A nanobody against a LysR substrate-binding domain, worked through as problems

The target is a LysR substrate-binding domain-containing protein from Streptomyces.

Target sequence: MGGLLAMLESREIQLALLWDYHWRRVDDPCLTVTHLIDDPTVLIVARDHRLAGRESVDITELTDENWITRADEHPVADVLARTCQAAGFRPTVSFHAHDYQEAQAMVSIGLGIALAPRPALTNLLSGIEAVSLRPSAPTRRILLARLTERRPTPAESAAEELFREVSRDIEKGYER

Starting nanobody, numbered sequentially along the chain: EVQLVESGGGLVQAGGSLRLSCVASGITLSTLANAWYRQPPGNERDWVATIIVVLPNYADSVKGRFTVSRDNAKNTLYLQMNSLEPEDTATYYCWDFLTDIWGQGTLVTVSS

The predicted pose of the binder on its target:
Amino acid sequence: MGGLLAMLESREIQLALLWDYHWRRVDDPCLTVTHLIDDPTVLIVARDHRLAGRESVDITELTDENWITRADEHPVADVLARTCQAAGFRPTVSFHAHDYQEAQAMVSIGLGIALAPRPALTNLLSGIEAVSLRPSAPTRRILLARLTERRPTPAESAAEELFREVSRDIEKGYER
Amino acid sequence: EVQLVESGGGLVQAGGSLRLSCVASGITLSTLANAWYRQPPGNERDWVATIIVVLPNYADSVKGRFTVSRDNAKNTLYLQMNSLEPEDTATYYCWDFLTDIWGQGTLVTVSS
């Protein structure tokens, strides 16, 4: 099962924001899920890295790279391991970052490369660039969930429509 | 540069109030979900409050005392903290759901 991002509970509303990846889909029959957003993974590299300026990179080109990943059991570590395994290699991790700001900083000084969700804006830390992955980036789904046996209240239905509208606006921002 | 910057922390006596702000730059705060977390001295980071679009949700320990809000025009997340207790002493962090970016934190100390 994917991860829980947030719960929204009141007398009339019981909703959750969840996420998953294709290898660990949310499939609990107690939950009815609505797909809101596809959040693809990108590669970030230092501006002077050999891959900087590429439109895209095949994952098999990354076998000799040093990687920066998130500390502990963060899902990005699982994404990296699975992506590299599918391409036939194990990543060498040189640093475990506490958050994406630290990861970007380590990439910028040449300590390694990293996977990150696509930024909501075009503003990356100075000295790094984002590069697309081939054949397809791992994609995090952002989901809205409710209990299947519970009928939606009018408040929940209105909230779901608002989530859909906001999600469309967010995805439009990805195209900029 | 992308960052979240918390402010408004400080020393306050039990029963007092503080308002925390978290200003985003380089990103637009997500209209989907933002949150406040806190880390008491020597303890793990705990969830405090989440705002999903315009709908707030709270940890049981702060319900009725804290209010989360977001001003999208100012790109700022707020936490209004009333009736503060010594157990509310912690470093408070803001968080953006879509980018998974955390702020540096602001320290709140509640004296008895």

These binding effects, like the structures behind them, are computed estimates that would need experimental confirmation.

Problem: The first baseline is the starting nanobody, and each later baseline is the best design so far. What's the likely effect of Val53→Met, in the second binding loop (CDR2)?

Solution: Likely no real change, so the baseline stays as it is. Both side chains are nonpolar, and Met is the longer and more flexible. The model settles on no reliable placement for either version, so there are no contacts with which to explain the result.

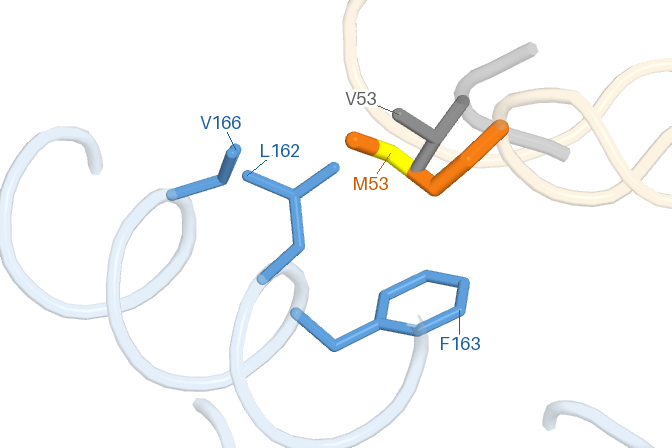
Val53→Met beside the target's Leu162, Phe163 and Val166, with the old side chain in gray, the new one in orange and the target's residues in blue. These views use one predicted model apiece and draw its polar contacts as dashes; the text counts only contacts that most of the models share.

Problem: Gly26 lies at the start of the first binding loop (CDR1). Rate Gly26→Ser: helps, hurts, or neutral?

Solution: Helps, according to the predictions, and Ser26 is carried into the baseline. The old version had no dependable placement, so there is no earlier contact to compare. In the new one, residue 26 rests against the target's Asn123, and its backbone hydrogen-bonds to that same residue. A small polar side chain probably suits a polar neighbor like Asn123.

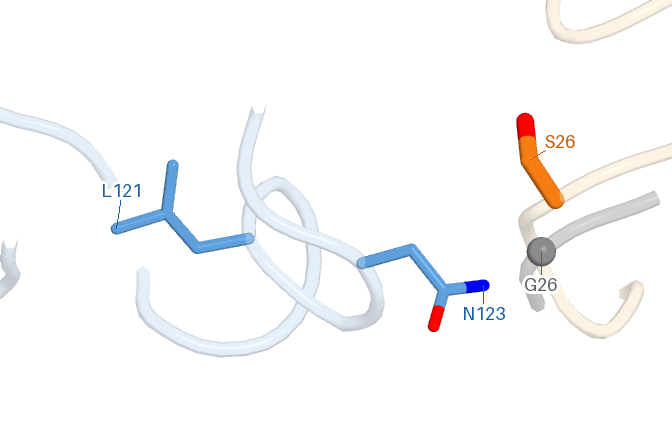
Gly26→Ser beside the target's Leu121 and Asn123.

Problem: Thr99 sits in the third binding loop (CDR3). Does Thr99→Leu make this nanobody a weaker binder of the target?

Solution: No, predicted binding is essentially unchanged, and Thr99 stays. Thr and Leu both lie against the target's Pro119 and Ala120, which may be why the swap matters so little. The modelled pose does shift: Trp47 gains contact with the target's Met7, while Asn57 loses its hydrogen bond to the backbone of that residue.

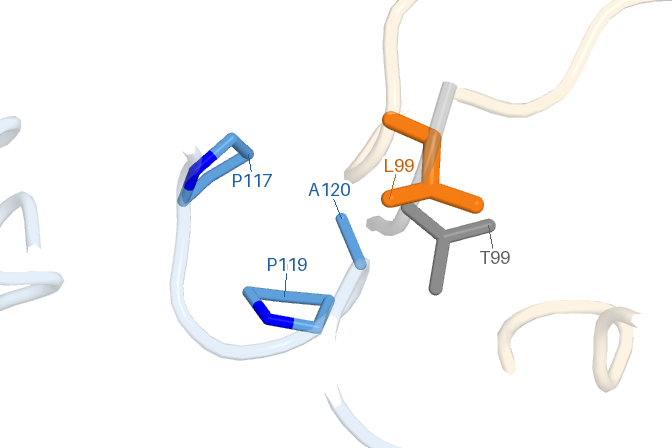
Thr99→Leu beside the target's Pro117, Pro119 and Ala120.

Problem: Ala33 is a small residue in CDR1. If Ala33→Asn were the only difference from the baseline, would binding remain the same?

Solution: No, it would be expected to decrease, so Ala33 is kept. In the baseline, Ala33 only grazes the target's Leu17. With Asn there, the model no longer finds a trustworthy placement, so no single lost contact can be blamed. Asn is larger and polar, which is probably a poor match for a spot beside a greasy leucine.

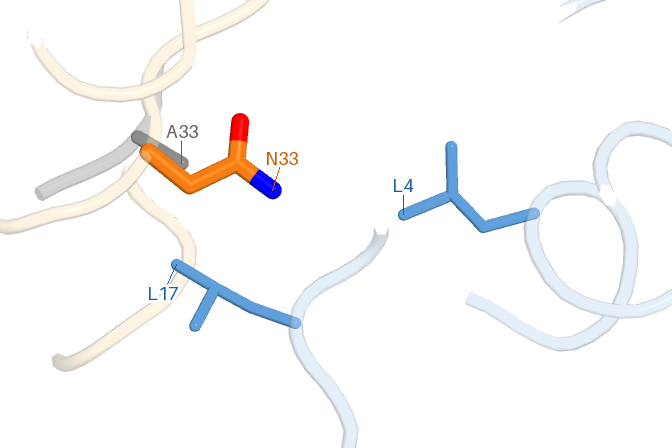
Ala33→Asn beside the target's Leu4 and Leu17.

Problem: This round makes two mutations at once, one in CDR1 and one in CDR3. What's the likely effect of Thr31→Leu/Phe97→Tyr?

Solution: Likely a loss in binding, and neither mutation is kept. In the baseline, Thr31 makes slight contact with the target's Val166 and Ile170, while Phe97 lies against its Leu5 and Ile142. The double mutant has no reliable pose. Tyrosine's added hydroxyl may be unwelcome among those nonpolar residues, but this round can't separate its effect from that of Leu31.

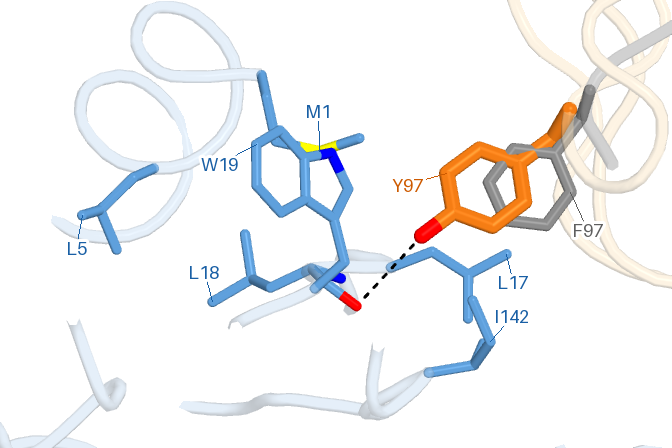
Phe97→Tyr beside the target's Met1, Leu5, Leu17, Leu18, Trp19 and Ile142.

Problem: Another pair spans CDR1 and CDR3. Rate Leu32→Tyr/Ile101→Leu: helps, hurts, or neutral?

Solution: Hurts, by the model's estimate, and the baseline stands. Leu32 had been nestling against the target's Leu17, with Ile101 just brushing Ala120. Neither contact can be followed into the double mutant, whose placement is uncertain. Tyr is bulkier and more polar than Leu, so it may fit less well near Leu17, though the share of each mutation remains unknown.

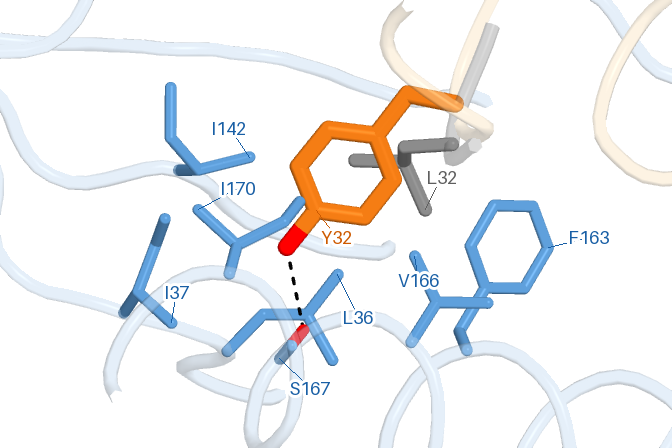
Leu32→Tyr beside the target's Leu36, Ile37, Ile142, Phe163, Val166, Ser167 and Ile170.

Problem: Position 97 in CDR3 returns, this time alone. Does Phe97→Met make this nanobody a weaker binder of the target?

Solution: Yes, weaker, as far as the predictions go, and Phe97 stays. The baseline's Phe97 sits against the target's Leu5 and Ile142, and the Met version has no dependable pose. Met is nonpolar too, so greasiness alone seems not to be enough here. What it lacks is the aromatic ring, which is a likely reason for the loss.

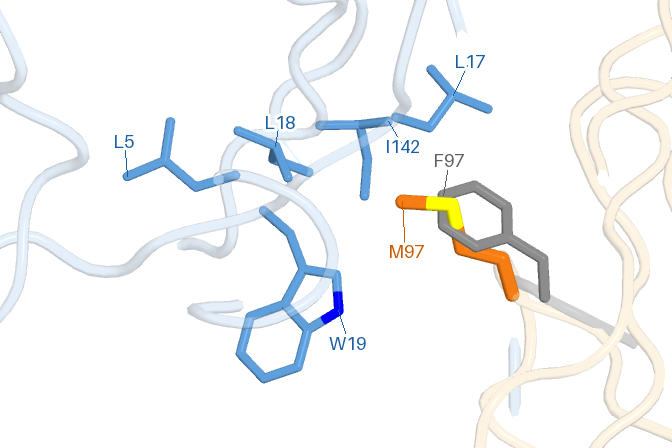
Phe97→Met beside the target's Leu5, Leu17, Leu18, Trp19 and Ile142.

Problem: One mutation falls in CDR1 and one in CDR2. If Thr31→Pro/Leu55→Tyr were the only difference from the baseline, would binding remain the same?

Solution: No, it would be predicted to increase, and both mutations join the baseline. Thr31 made only light contact with the target's Val166 and Ile170, whereas Pro31 sits firmly against both. Leu55 touched Leu8 alone, while Tyr55 reaches Leu8, Ile13, Ala159 and Phe163. Tyrosine's large aromatic side chain probably helps it cover more of this surface, but the gain belongs to the pair, since neither mutation is isolated.

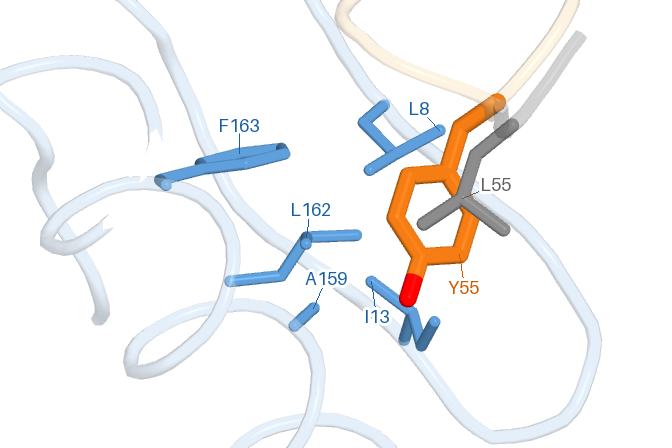
Leu55→Tyr beside the target's Leu8, Ile13, Ala159, Leu162 and Phe163.

Problem: The baseline now carries Pro31 in CDR1. What's the likely effect of Pro31→Ile?

Solution: Likely no real change, so Pro31 remains. Proline rests on the target's Val166 and Ile170. Isoleucine keeps Val166 but gives up Ile170. Both side chains are nonpolar, which may be why this greasy patch accepts either one.

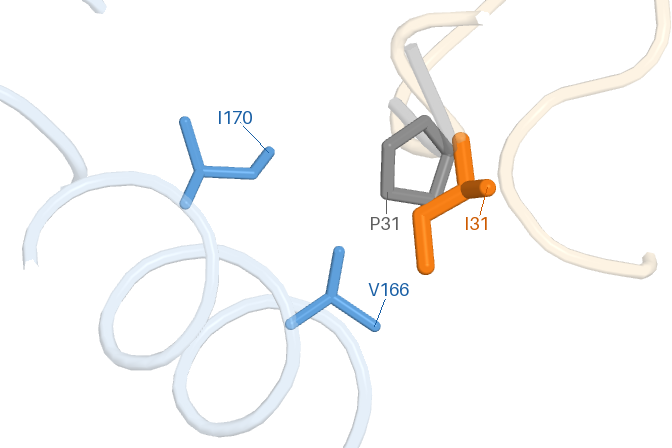
Pro31→Ile beside the target's Val166 and Ile170.

Problem: Asn57 is in CDR2. Gln carries the same amide group on a side chain one carbon longer. Rate Asn57→Gln: helps, hurts, or neutral?

Solution: Helps, with a large predicted gain, and Gln57 enters the baseline. Asn57's side chain hydrogen-bonds to the backbone of the target's Met7. Gln57 instead hydrogen-bonds to the backbone of Gln14 and Leu15 and lies against Ile13. The extra length is a plausible reason for the new reach. Nearby, the nanobody's Trp47 now contacts the target's Met7, Glu12 and Ile13, though Tyr55 loses Leu8 and Phe97 loses Leu5.

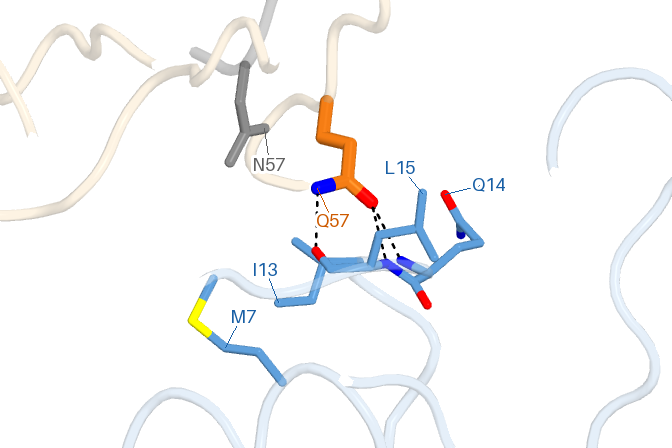
Asn57→Gln beside the target's Met7, Ile13, Gln14 and Leu15.

Problem: Two CDR2 positions change together. Does Gln57→Val/Ala59→Gly make this nanobody a weaker binder of the target?

Solution: Yes, much weaker in the predictions, so Gln57 and Ala59 stay. Val57 touches the target's Leu8, but the contact with Ile13 and the hydrogen bonds to the backbone of Gln14 and Leu15 are gone. Valine's side chain has no group that can hydrogen-bond, which probably accounts for part of the drop. Ala59's faint contact with Glu12 also disappears, as do Trp47's contacts with Met7, Glu12 and Ile13. The two mutations' shares can't be separated.

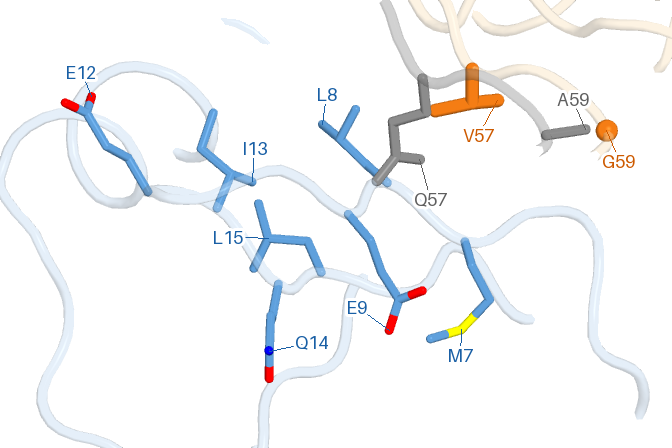
Gln57→Val/Ala59→Gly beside the target's Met7, Leu8, Glu9, Glu12, Ile13, Gln14 and Leu15.

Problem: Ile52 in CDR2 is swapped for a residue with the same atoms in a different arrangement. If Ile52→Leu were the only difference from the baseline, would binding remain the same?

Solution: No, it would be expected to decrease, and Ile52 is retained. The direct contacts don't show why: Leu52 keeps the target's Leu17 and Phe163 and even adds Leu15. The changes around it are mixed. Tyr55 gains a hydrogen bond to Gln14 but loses Phe163, Leu32 trades Leu17 for Phe163 and Ile170, and Thr99 loses Ala120. The different branching may unsettle these neighbors.

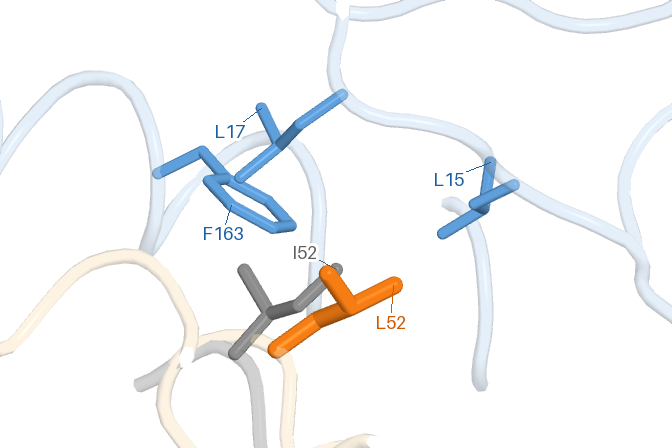
Ile52→Leu beside the target's Leu15, Leu17 and Phe163.

Problem: The same kind of swap comes up in CDR1. What's the likely effect of Ile27→Leu?

Solution: Likely no real change, so Ile27 stays. Either side chain has only marginal contact with the target's Thr122 and Asn123. With so little touching the target here, a swap between two similar nonpolar residues probably has little to disturb.

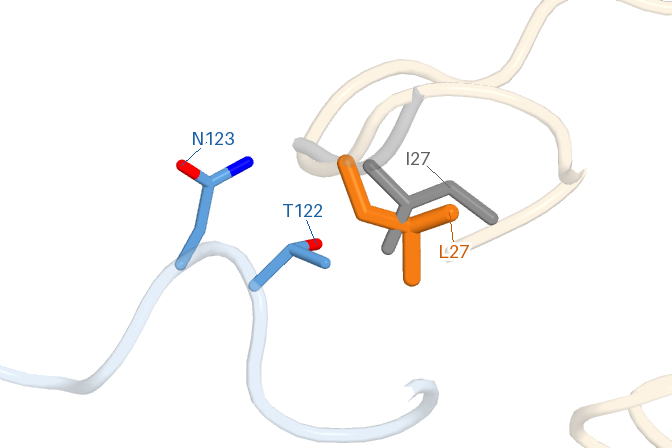
Ile27→Leu beside the target's Thr122 and Asn123.

Problem: Two mutations seen separately against earlier baselines now appear together, in CDR2 and CDR3. Rate Val53→Met/Phe97→Met: helps, hurts, or neutral?

Solution: Hurts, the model suggests, and neither is adopted. Met53 keeps Val53's contacts with the target's Leu162, Phe163 and Val166. Phe97 touches Leu17, Leu18, Trp19 and Ile142, but Met97 holds only Leu17 and adds Leu5. Trp47 also loses Met7, Glu12 and Ile13. Losing the aromatic ring is a likely contributor, in line with the earlier Phe97→Met round, but this pair doesn't isolate it.

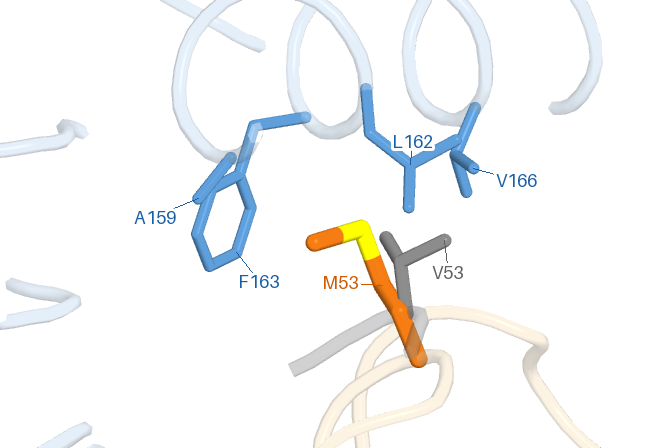
Val53→Met beside the target's Ala159, Leu162, Phe163 and Val166.

Problem: Val53 in CDR2 now changes alone. Does Val53→Leu make this nanobody a weaker binder of the target?

Solution: Yes, weaker by prediction, and Val53 stays. Leu53 meets the same three target residues, Leu162, Phe163 and Val166, so its own contacts don't explain the loss. Elsewhere, Trp47 loses Met7 and Glu12, and Leu32 gives up Leu17 for Phe163 and Ile170. Leucine's extra bulk may be pushing the fit slightly out of place.

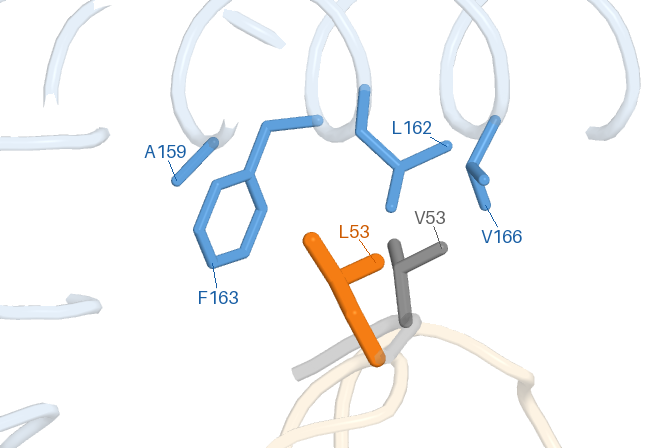
Val53→Leu beside the target's Ala159, Leu162, Phe163 and Val166.

The overall best is therefore the baseline set by Asn57→Gln. It carries Gly26→Ser, Thr31→Pro, Leu55→Tyr and Asn57→Gln, and its predicted improvement over the starting nanobody is large.

Final nanobody: EVQLVESGGGLVQAGGSLRLSCVASSITLSPLANAWYRQPPGNERDWVATIIVVYPQYADSVKGRFTVSRDNAKNTLYLQMNSLEPEDTATYYCWDFLTDIWGQGTLVTVSS

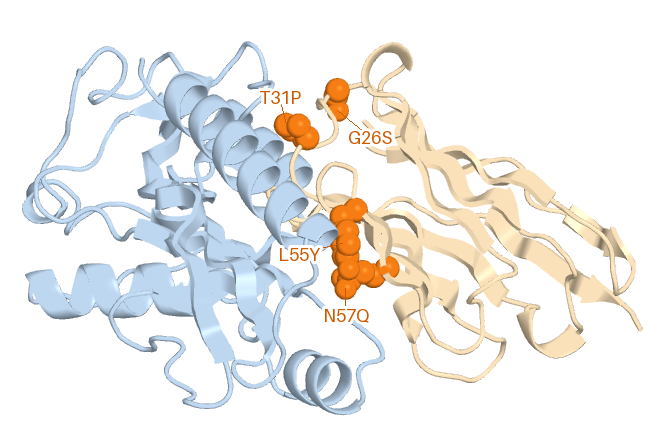
The whole final complex, with the target in pale blue, the nanobody in pale orange and the side chains that differ from the start as orange spheres.

What does this target want from a binder? The predictions favor a mostly nonpolar surface with a few well-placed polar contacts. Position 57 gives the clearest lesson: a long amide side chain, Gln, that reaches the backbone of the target's Gln14 and Leu15. Val lacks that ability, though its poor result was shared with Ala59→Gly.

Position 97 favors Phe against the target's Leu17, Leu18, Trp19 and Ile142. Met does worse there alone, and Tyr did worse alongside another mutation. Positions 52 and 53 favor Ile and Val, since Leu lowers predicted binding at either one even while keeping the direct contacts. Pro31 and Tyr55 suit the greasy helix residues around Phe163 and Val166, but their gain was shared, and Ile does as well as Pro at 31.

In CDR1, Ser26 is favored beside Asn123, and a small Ala at 33 over Asn. Leu32 looks worth keeping, though Tyr there was tested only with a second mutation. Positions 27 and 99 tolerate the swaps seen here.

The things to avoid are polar groups facing the nonpolar patches, loss of the ring at 97, and extra bulk at 53. One weakness may remain: the nanobody's Asp60 lies near the target's Glu12, and like charges repel, although Asp60's backbone also hydrogen-bonds to that residue. No round tests this position.